Engineer: A glutamate on one strand of the target faces three positively charged side chains of our nanobody. The target is uL24, a protein of the bacterial large ribosomal subunit.

Target sequence: MYLKTGDKVIVTCGKDKNKQGKITEVLRSKDKVVVEGVNIIKKHIKPTNGNDGGIIEVEAPIHVSNVMLIDPKTNKRTRIGKELDKNGKKVRVTKKSNSKLD

Starting nanobody: QVQLVESGGGLVRTGGSLRLSCAASGSPFSSPRKKWYRQAPGLQREWIATITSDDYPVYASSVEGRFTGSRENEETVYLYLNNLEPEDTAVYYCEVRVPGSGTHYWGQGTQVTVSS

The predicted pose of the binder on its target:
Amino acid sequence: MYLKTGDKVIVTCGKDKNKQGKITEVLRSKDKVVVEGVNIIKKHIKPTNGNDGGIIEVEAPIHVSNVMLIDPKTNKRTRIGKELDKNGKKVRVTKKSNSKLD
Amino acid sequence: QVQLVESGGGLVRTGGSLRLSCAASGSPFSSPRKKWYRQAPGLQREWIATITSDDYPVYASSVEGRFTGSRENEETVYLYLNNLEPEDTAVYYCEVRVPGSGTHYWGQGTQVTVSS
Repeated sequence: MYLKTGDKVIVTCGKDKNKQGKITEVLRSKDKVVVEGVNIIKKHIKPTNGNDGGIIEVEAPIHVSNVMLIDPKTNKRTRIGKELDKNGKKVRVTKKSNSKLD
Repeated sequence: QVQLVESGGGLVRTGGSLRLSCAASGSPFSSPRKKWYRQAPGLQREWIATITSDDYPVYASSVEGRFTGSRENEETVYLYLNNLEPEDTAVYYCEVRVPGSGTHYWGQGTQVTVSS
């Protein structure tokens, strides 16, 4: 999986289709990402000493097959490619505009 | 059992700065990441930053360029709040995810108040 925390993505299917946001977390072992403003669920926080608890709404993970990267230059969805930098290290680039992502 | 303690909040003037800290303790923490959220009165809790051990911190657009995250060690991260505005007034929370189980822990929060 080539997606990283901080990538801007668009949701391609489901109830959140066409929403855009930054990836806030990558769960690589599950092929899931958490995207800002996407897949909002309610969670109960237990009361603790000094904290009354309550219900919060936070983003839950979604499968990577449901998102595509947004090219920072064109602001359109794109696939991700790789090229070598000056030191021979692979860096990610967008296929649509060849913009460097790393 | 995991405990999170946020600190460093306070009252500052517009344009001021604060350093928040999140200290984790308890069961083994090998989690490489902590998130910062905030919740203003009457609003939903909002993601503002993710701090990892293996990559540069990332920020919500609303705070990018003004807030800077850093990791001191496996237990402690900081969030530097610069050029604060009244709209930044909120309780700031730290959150971690336990690897494997996926259980989330939240701290009690630290209040940041920005006066005009």

Analyst: That is target Glu25, paired with binder Arg33, Lys35 and Arg97. Numbering runs sequentially along each chain, without an antibody scheme. Every structure here, and every verdict on binding, is computed rather than measured. Each variant carries swaps in the binder and is compared with the baseline, the best design so far.

Engineer: Take p.Thr52Ser in CDR2, where the threonine has no stable contact with the target. Does predicted binding go down?

Analyst: Yes, steeply, and the complex can no longer be modelled with confidence. Serine lacks only a methyl group, and the contacts don't explain the loss.

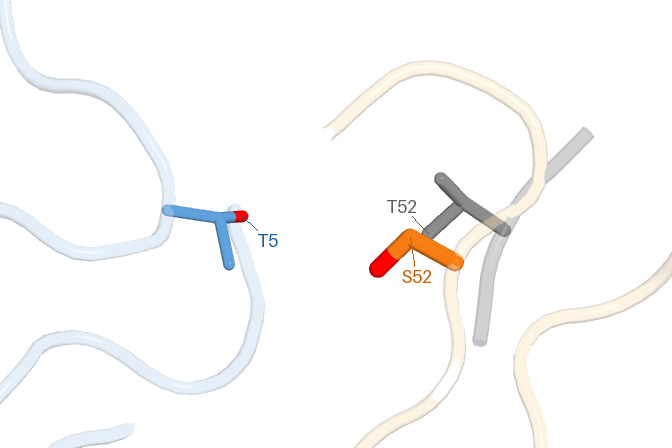
The p.Thr52Ser swap near target Thr5, with the old side chain gray, the new one orange and target residues blue. Each close-up shows one of several predicted models, with close polar atoms joined by dashes; the text follows the consensus of the predictions, so the two can differ.

Engineer: Binder Val58 in CDR2 rests on target Thr5 and Gly6, while Arg97 in CDR3 meets target Glu25 and Leu27. Briefly: p.Val58Asn with p.Arg97Lys, and binding?

Analyst: Badly impaired in the prediction, with no reliable placement. Asparagine makes a packing surface polar and lysine shortens the charge's reach, but either could be responsible.

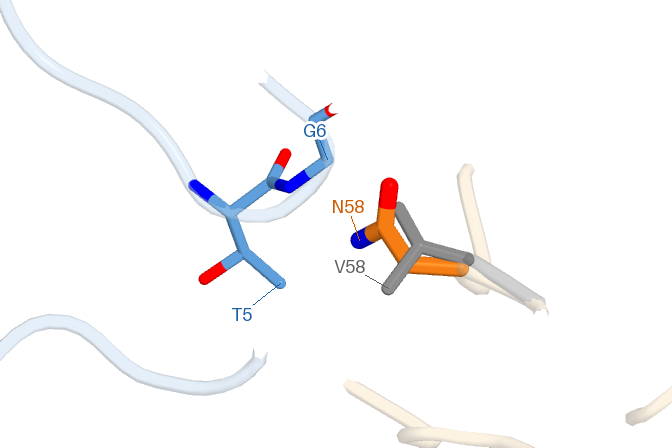
The p.Val58Asn swap, overlaid on the baseline pose, with target Thr5 and Gly6.

Engineer: Arg33 in CDR1 lies against target Glu25 and forms a salt bridge. Does p.Arg33Ala outperform the baseline?

Analyst: No, they are predicted to perform alike. Alanine loses the contact, while binder Thr52 settles on target Thr5 and binder Glu95 sits near Glu25's like charge. The other two positive partners probably suffice. The swap isn't kept.

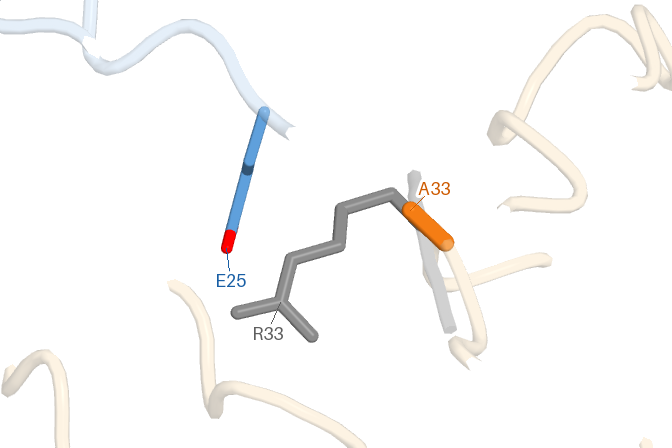
The p.Arg33Ala swap with target Glu25.

Engineer: Thr50 in CDR2 touches target Thr5 and hydrogen-bonds to the backbone of target Thr24. What happens with p.Thr50Gln?

Analyst: Predicted binding decreases sharply, and the docking becomes uncertain. Glutamine can hydrogen-bond too, but is probably too long for a spot so near the target backbone.

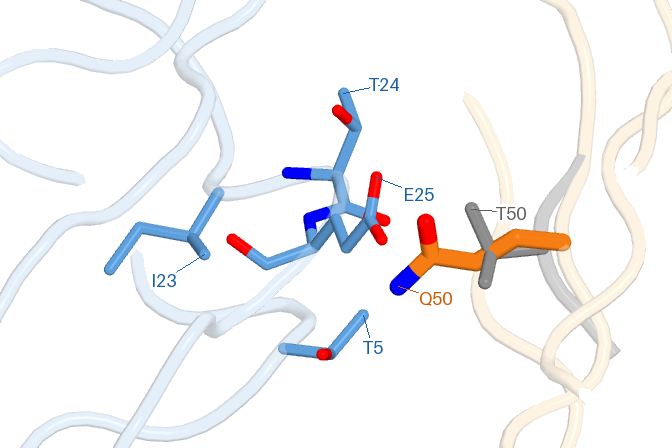
The p.Thr50Gln swap, overlaid on the baseline pose, with target Thr5, Thr24 and Glu25.

Engineer: Lys35 in CDR1 lies across target Thr24 and Glu25, hydrogen-bonding to the first and salt-bridging the second. True or false: p.Lys35Gly changes binding very little.

Analyst: False; modelled binding deteriorates greatly, and no dependable pose emerges. Glycine removes charge, hydrogen-bond donor and packing surface at once, and may loosen the binder's strand.

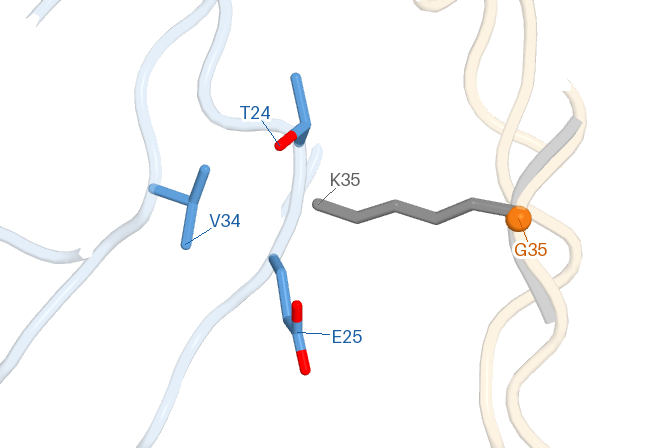
The p.Lys35Gly swap, overlaid on the baseline pose, with target Thr24, Glu25 and Val34.

Engineer: Ser30 in CDR1 has no lasting contact, and Asp55 in CDR2 only grazes target Lys4. Does binding go down with p.Ser30Asp and p.Asp55Gly together?

Analyst: Yes, it is predicted to fall a long way, leaving the arrangement unresolved. Such sparse contacts offer no explanation, and the two swaps can't be separated.

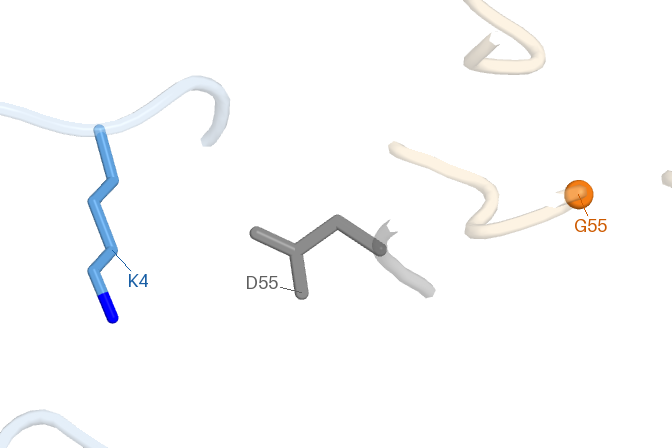
The p.Asp55Gly swap, overlaid on the baseline pose, with target Lys4.

Engineer: Back to Lys35 and its contacts with target Thr24 and Glu25. Briefly: p.Lys35Trp?

Analyst: It severely impairs predicted binding, with no trustworthy pose. Since a large ring fares as poorly as glycine, the position seems to need lysine's slender shape and charged tip.

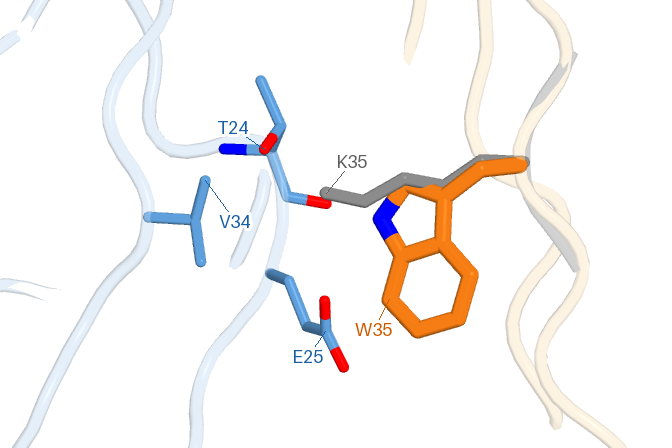
The p.Lys35Trp swap, overlaid on the baseline pose, with target Thr24, Glu25 and Val34.

Engineer: Arg97 salt-bridges target Glu25 and leans on target Leu27. Does p.Arg97Glu outperform the baseline?

Analyst: No, it underperforms in the prediction. The salt bridge and packing disappear, and the new carboxylate sits close to Glu25. Repulsion and the lost Leu27 contact probably both matter.

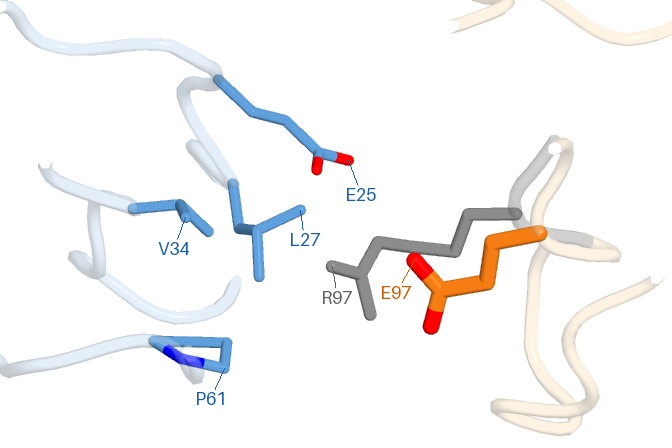
The p.Arg97Glu swap with target Glu25, Leu27, Val34 and Pro61.

Engineer: Arg33 and Lys35 both pair with target Glu25, and Lys35 also bonds to target Thr24. What happens with p.Arg33Gly plus p.Lys35Thr?

Analyst: Computed binding decreases heavily, and the binder has no clear placement. Glu25 loses two partners together. Earlier single swaps make Lys35 the likelier cause, though this variant doesn't isolate it.

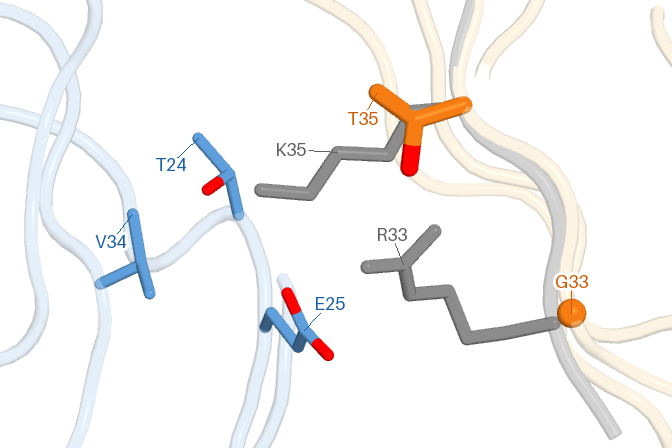
The p.Lys35Thr and p.Arg33Gly swaps, overlaid on the baseline pose, with target Thr24, Glu25 and Val34.

Engineer: Gly102 in CDR3 makes no consistent contact. True or false: p.Gly102Leu changes binding very little.

Analyst: False; predicted binding improves, and this becomes the baseline. Leucine brushes target Leu27, Lys30 and Pro61, and binder Glu95 lies near target Glu25. The touches are light, so leucine may help both by covering nonpolar surface and by making the loop less flexible.

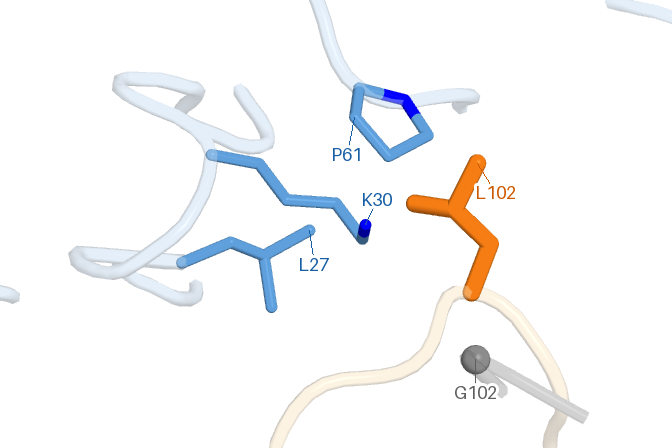
The p.Gly102Leu swap with target Leu27, Lys30 and Pro61.

Engineer: Thr50 contacts target Thr5 and the Thr24 backbone, and Gly100 in CDR3 skims target Ser29 and Lys30. Does binding go down with p.Thr50Gln and p.Gly100Asp?

Analyst: Yes, far down in the prediction, without a credible pose. Gln50 did as much alone, so this says little about Asp100.

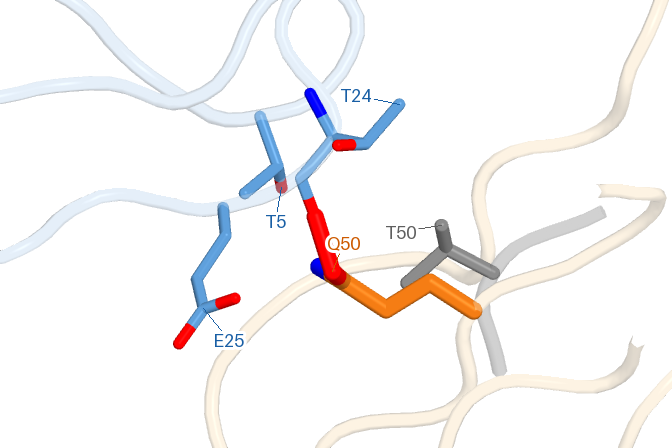
The p.Thr50Gln swap with target Thr5, Thr24 and Glu25.

Engineer: Briefly: p.Thr50Leu, replacing that same threonine and its backbone hydrogen bond?

Analyst: It strongly impairs modelled binding, and the pose is again uncertain. Leucine is bulkier and cannot make the bond. Together with glutamine, it suggests a tight space suited to a short, hydroxyl-bearing side chain.

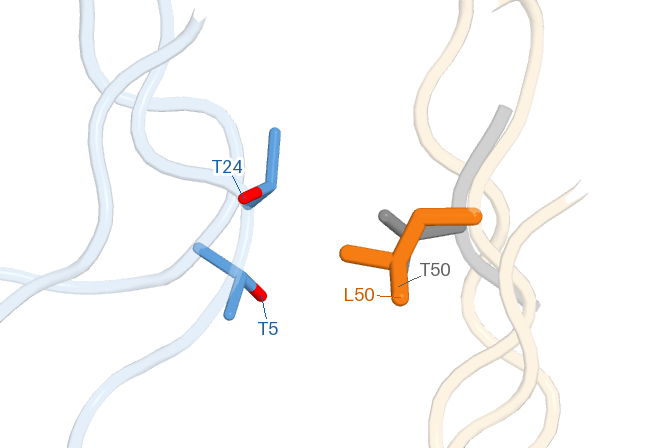
The p.Thr50Leu swap with target Thr5 and Thr24.

Engineer: Leu102 lightly touches target Leu27, Lys30 and Pro61. Does p.Leu102Lys outperform the baseline?

Analyst: No, it is predicted to underperform. Lysine finds no stable contact. Binder Arg97 stops packing against target Glu25, and binder His104 leaves target Lys43, although Thr52 gains target Thr5. A positive charge probably suits this nonpolar patch beside Lys30 poorly.

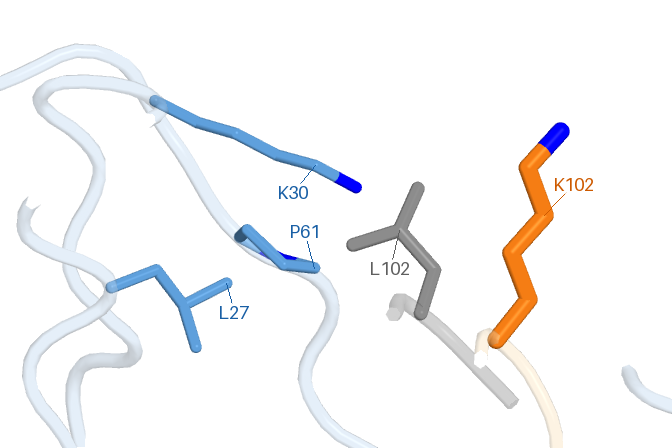
The p.Leu102Lys swap with target Leu27, Lys30 and Pro61.

Engineer: Arg97 meets target Glu25 and Leu27, while Gly100 skims target Ser29 and Lys30. What happens with p.Arg97Ser and p.Gly100Arg?

Analyst: Predicted binding decreases greatly. Ser97 hardly reaches Glu25, and Arg100 finds no steady partner. Shrinking residue 97 plausibly leaves a gap over Leu27, but the swaps' shares are unknown.

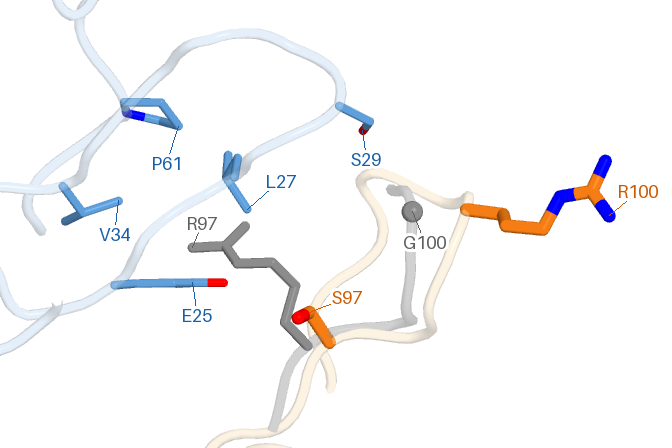
The p.Arg97Ser and p.Gly100Arg swaps with target Glu25, Leu27, Ser29 and Pro61.

Engineer: In CDR3, Pro99 has no regular contact and His104 rests against target Lys43. True or false: p.Pro99Glu with p.His104Ser changes binding very little.

Analyst: False; computed binding improves, and both enter the baseline. Glu99 has no steady contact and Ser104 just grazes Lys43, which binder Arg97 now approaches despite their like charges. In the framework, Tyr37 gains packing on target Val58, and Arg45 makes a backbone-to-backbone hydrogen bond with target Glu57. The binder may seat better overall, but neither swap can be credited alone.

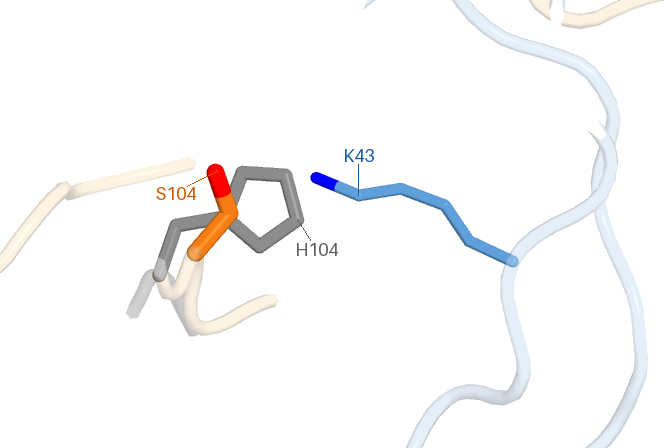
The p.His104Ser swap with target Lys43.

Engineer: Ser101 in CDR3 brushes target Leu27 and Lys30, and Leu102 now packs against Lys30. Does binding go down with p.Ser101Glu and p.Leu102Asn?

Analyst: Yes, predicted binding drops. Glu101 only grazes Lys30, with no salt bridge, and Asn102 lightly touches target Leu27, Lys43 and Pro61. The two new framework contacts vanish. A preference for nonpolar residue 102 would fit the lysine result, though Glu101 may contribute.

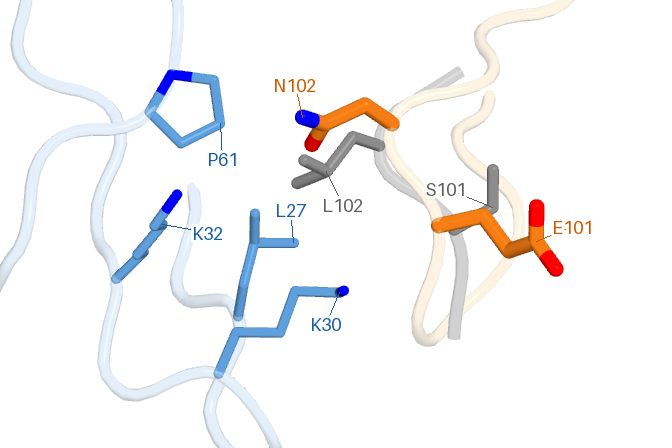
The p.Leu102Asn and p.Ser101Glu swaps with target Leu27, Lys30, Lys32 and Pro61.

Engineer: Arg33 still salt-bridges target Glu25, and Gly100 still skims target Ser29 and Lys30. Briefly: p.Arg33Ala with p.Gly100Arg?

Analyst: The pair improves predicted binding and joins the baseline. Ala33 loses the contact, while Arg100 hydrogen-bonds to Lys30 through its backbone. Binder Gln44, Thr52 and Arg97 gain packing on target Glu57, Thr5 and Pro61, respectively, though the Tyr37 packing and Arg45 backbone bond go. Ala33 alone was neutral earlier, which hints at residue 100 shaping the loop, but the background has changed since.

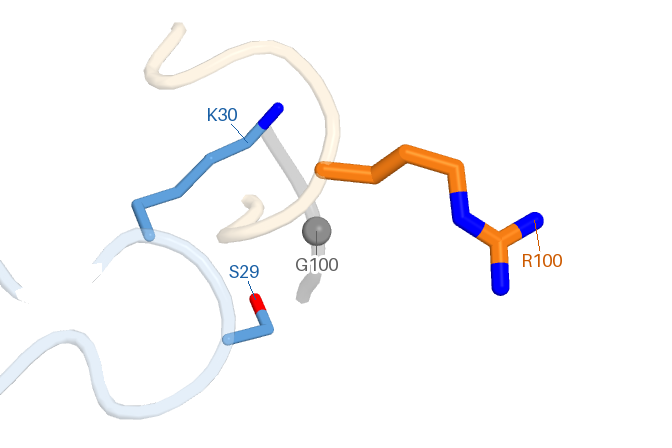
The p.Gly100Arg swap with target Ser29 and Lys30.

Engineer: Arg97 now lies against target Glu25, Leu27 and Pro61, keeping its salt bridge but sitting near target Lys43. Does p.Arg97Ile outperform the baseline?

Analyst: No, they perform alike in the prediction, so arginine stays. Isoleucine keeps the Leu27 packing. Binder Ala33, Trp47 and Thr50 gain contact with target Glu25, Lys22 and Thr24, respectively, while Lys35 loses its Thr24 hydrogen bond and Glu99 its packing on target Ser29. The salt bridge looks dispensable here, perhaps because Leu27 stays covered and repulsion from Lys43 is relieved.

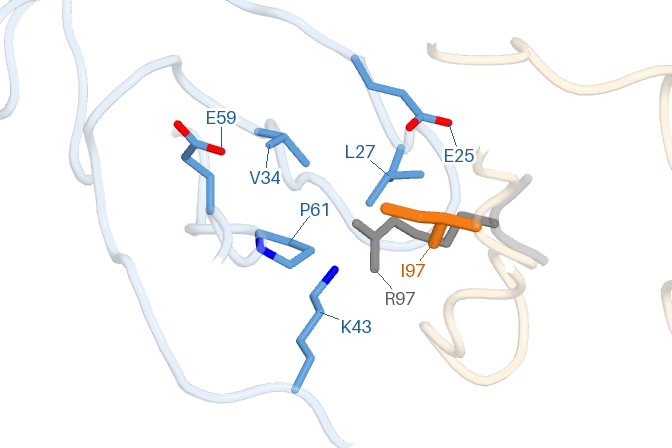
The p.Arg97Ile swap with target Glu25, Leu27, Lys43 and Pro61.

Engineer: Arg100 bonds through its backbone to target Lys30, and Ser101 has no lasting contact. What happens with p.Arg100Leu and p.Ser101Thr?

Analyst: Predicted binding stays put, as does the baseline. Leu100 keeps the backbone bond and Thr101 has no steady contact, suggesting that arginine's charge matters little there.

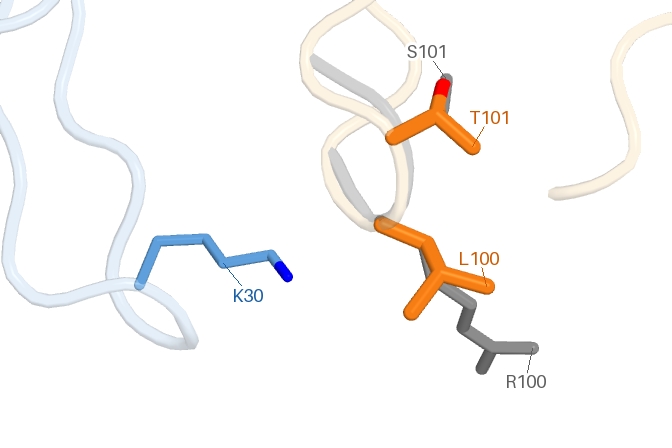
The p.Arg100Leu and p.Ser101Thr swaps with target Lys30.

Engineer: Which design comes out best overall?

Analyst: The one carrying p.Arg33Ala, p.Pro99Glu, p.Gly100Arg, p.Gly102Leu and p.His104Ser. It is predicted to bind far better than the start, with a confidently modelled interface. In it, Glu99 packs against target Leu27 and Ser29, and hydrogen-bonds to Ser29 and to the backbone of target Arg28 and Ser29.

Final sequence: QVQLVESGGGLVRTGGSLRLSCAASGSPFSSPAKKWYRQAPGLQREWIATITSDDYPVYASSVEGRFTGSRENEETVYLYLNNLEPEDTAVYYCEVRVERSLTSYWGQGTQVTVSS

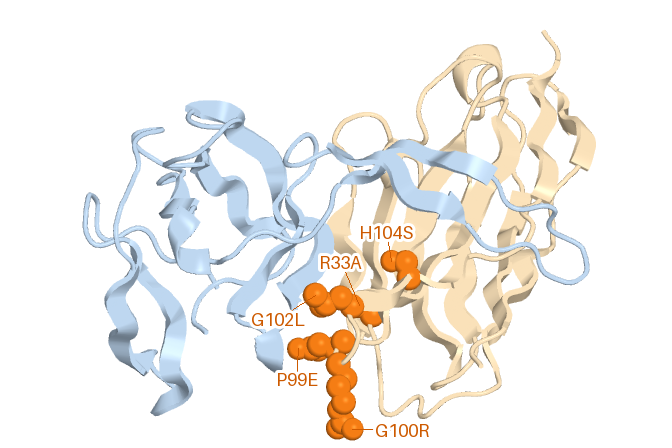
The whole final complex, with the target pale blue, the binder pale orange and side chains that differ from the start as orange spheres.

Engineer: So what does this target want from a binder?

Analyst: The predictions favor lysine at binder position 35, against target Thr24 and Glu25, and a compact threonine at 50, bonded to the Thr24 backbone. Position 97 seems to need a side chain that covers target Leu27, with arginine and isoleucine both serving. In the rest of CDR3, they favor leucine at 102, a backbone bond from 100 to target Lys30, and Glu99 together with Ser104. Arg33 is expendable.

Binder Trp47 on target Thr24 and Glu36, Trp106 on target Ile45, Ile56 and Val58, and Tyr59 and Glu64 at target Lys22 also carry the modelled interface, though none was varied. The predictions argue against replacing Lys35, enlarging Thr50, trimming Thr52, putting an acid at 97 beside Glu25, or placing a positive charge at 102.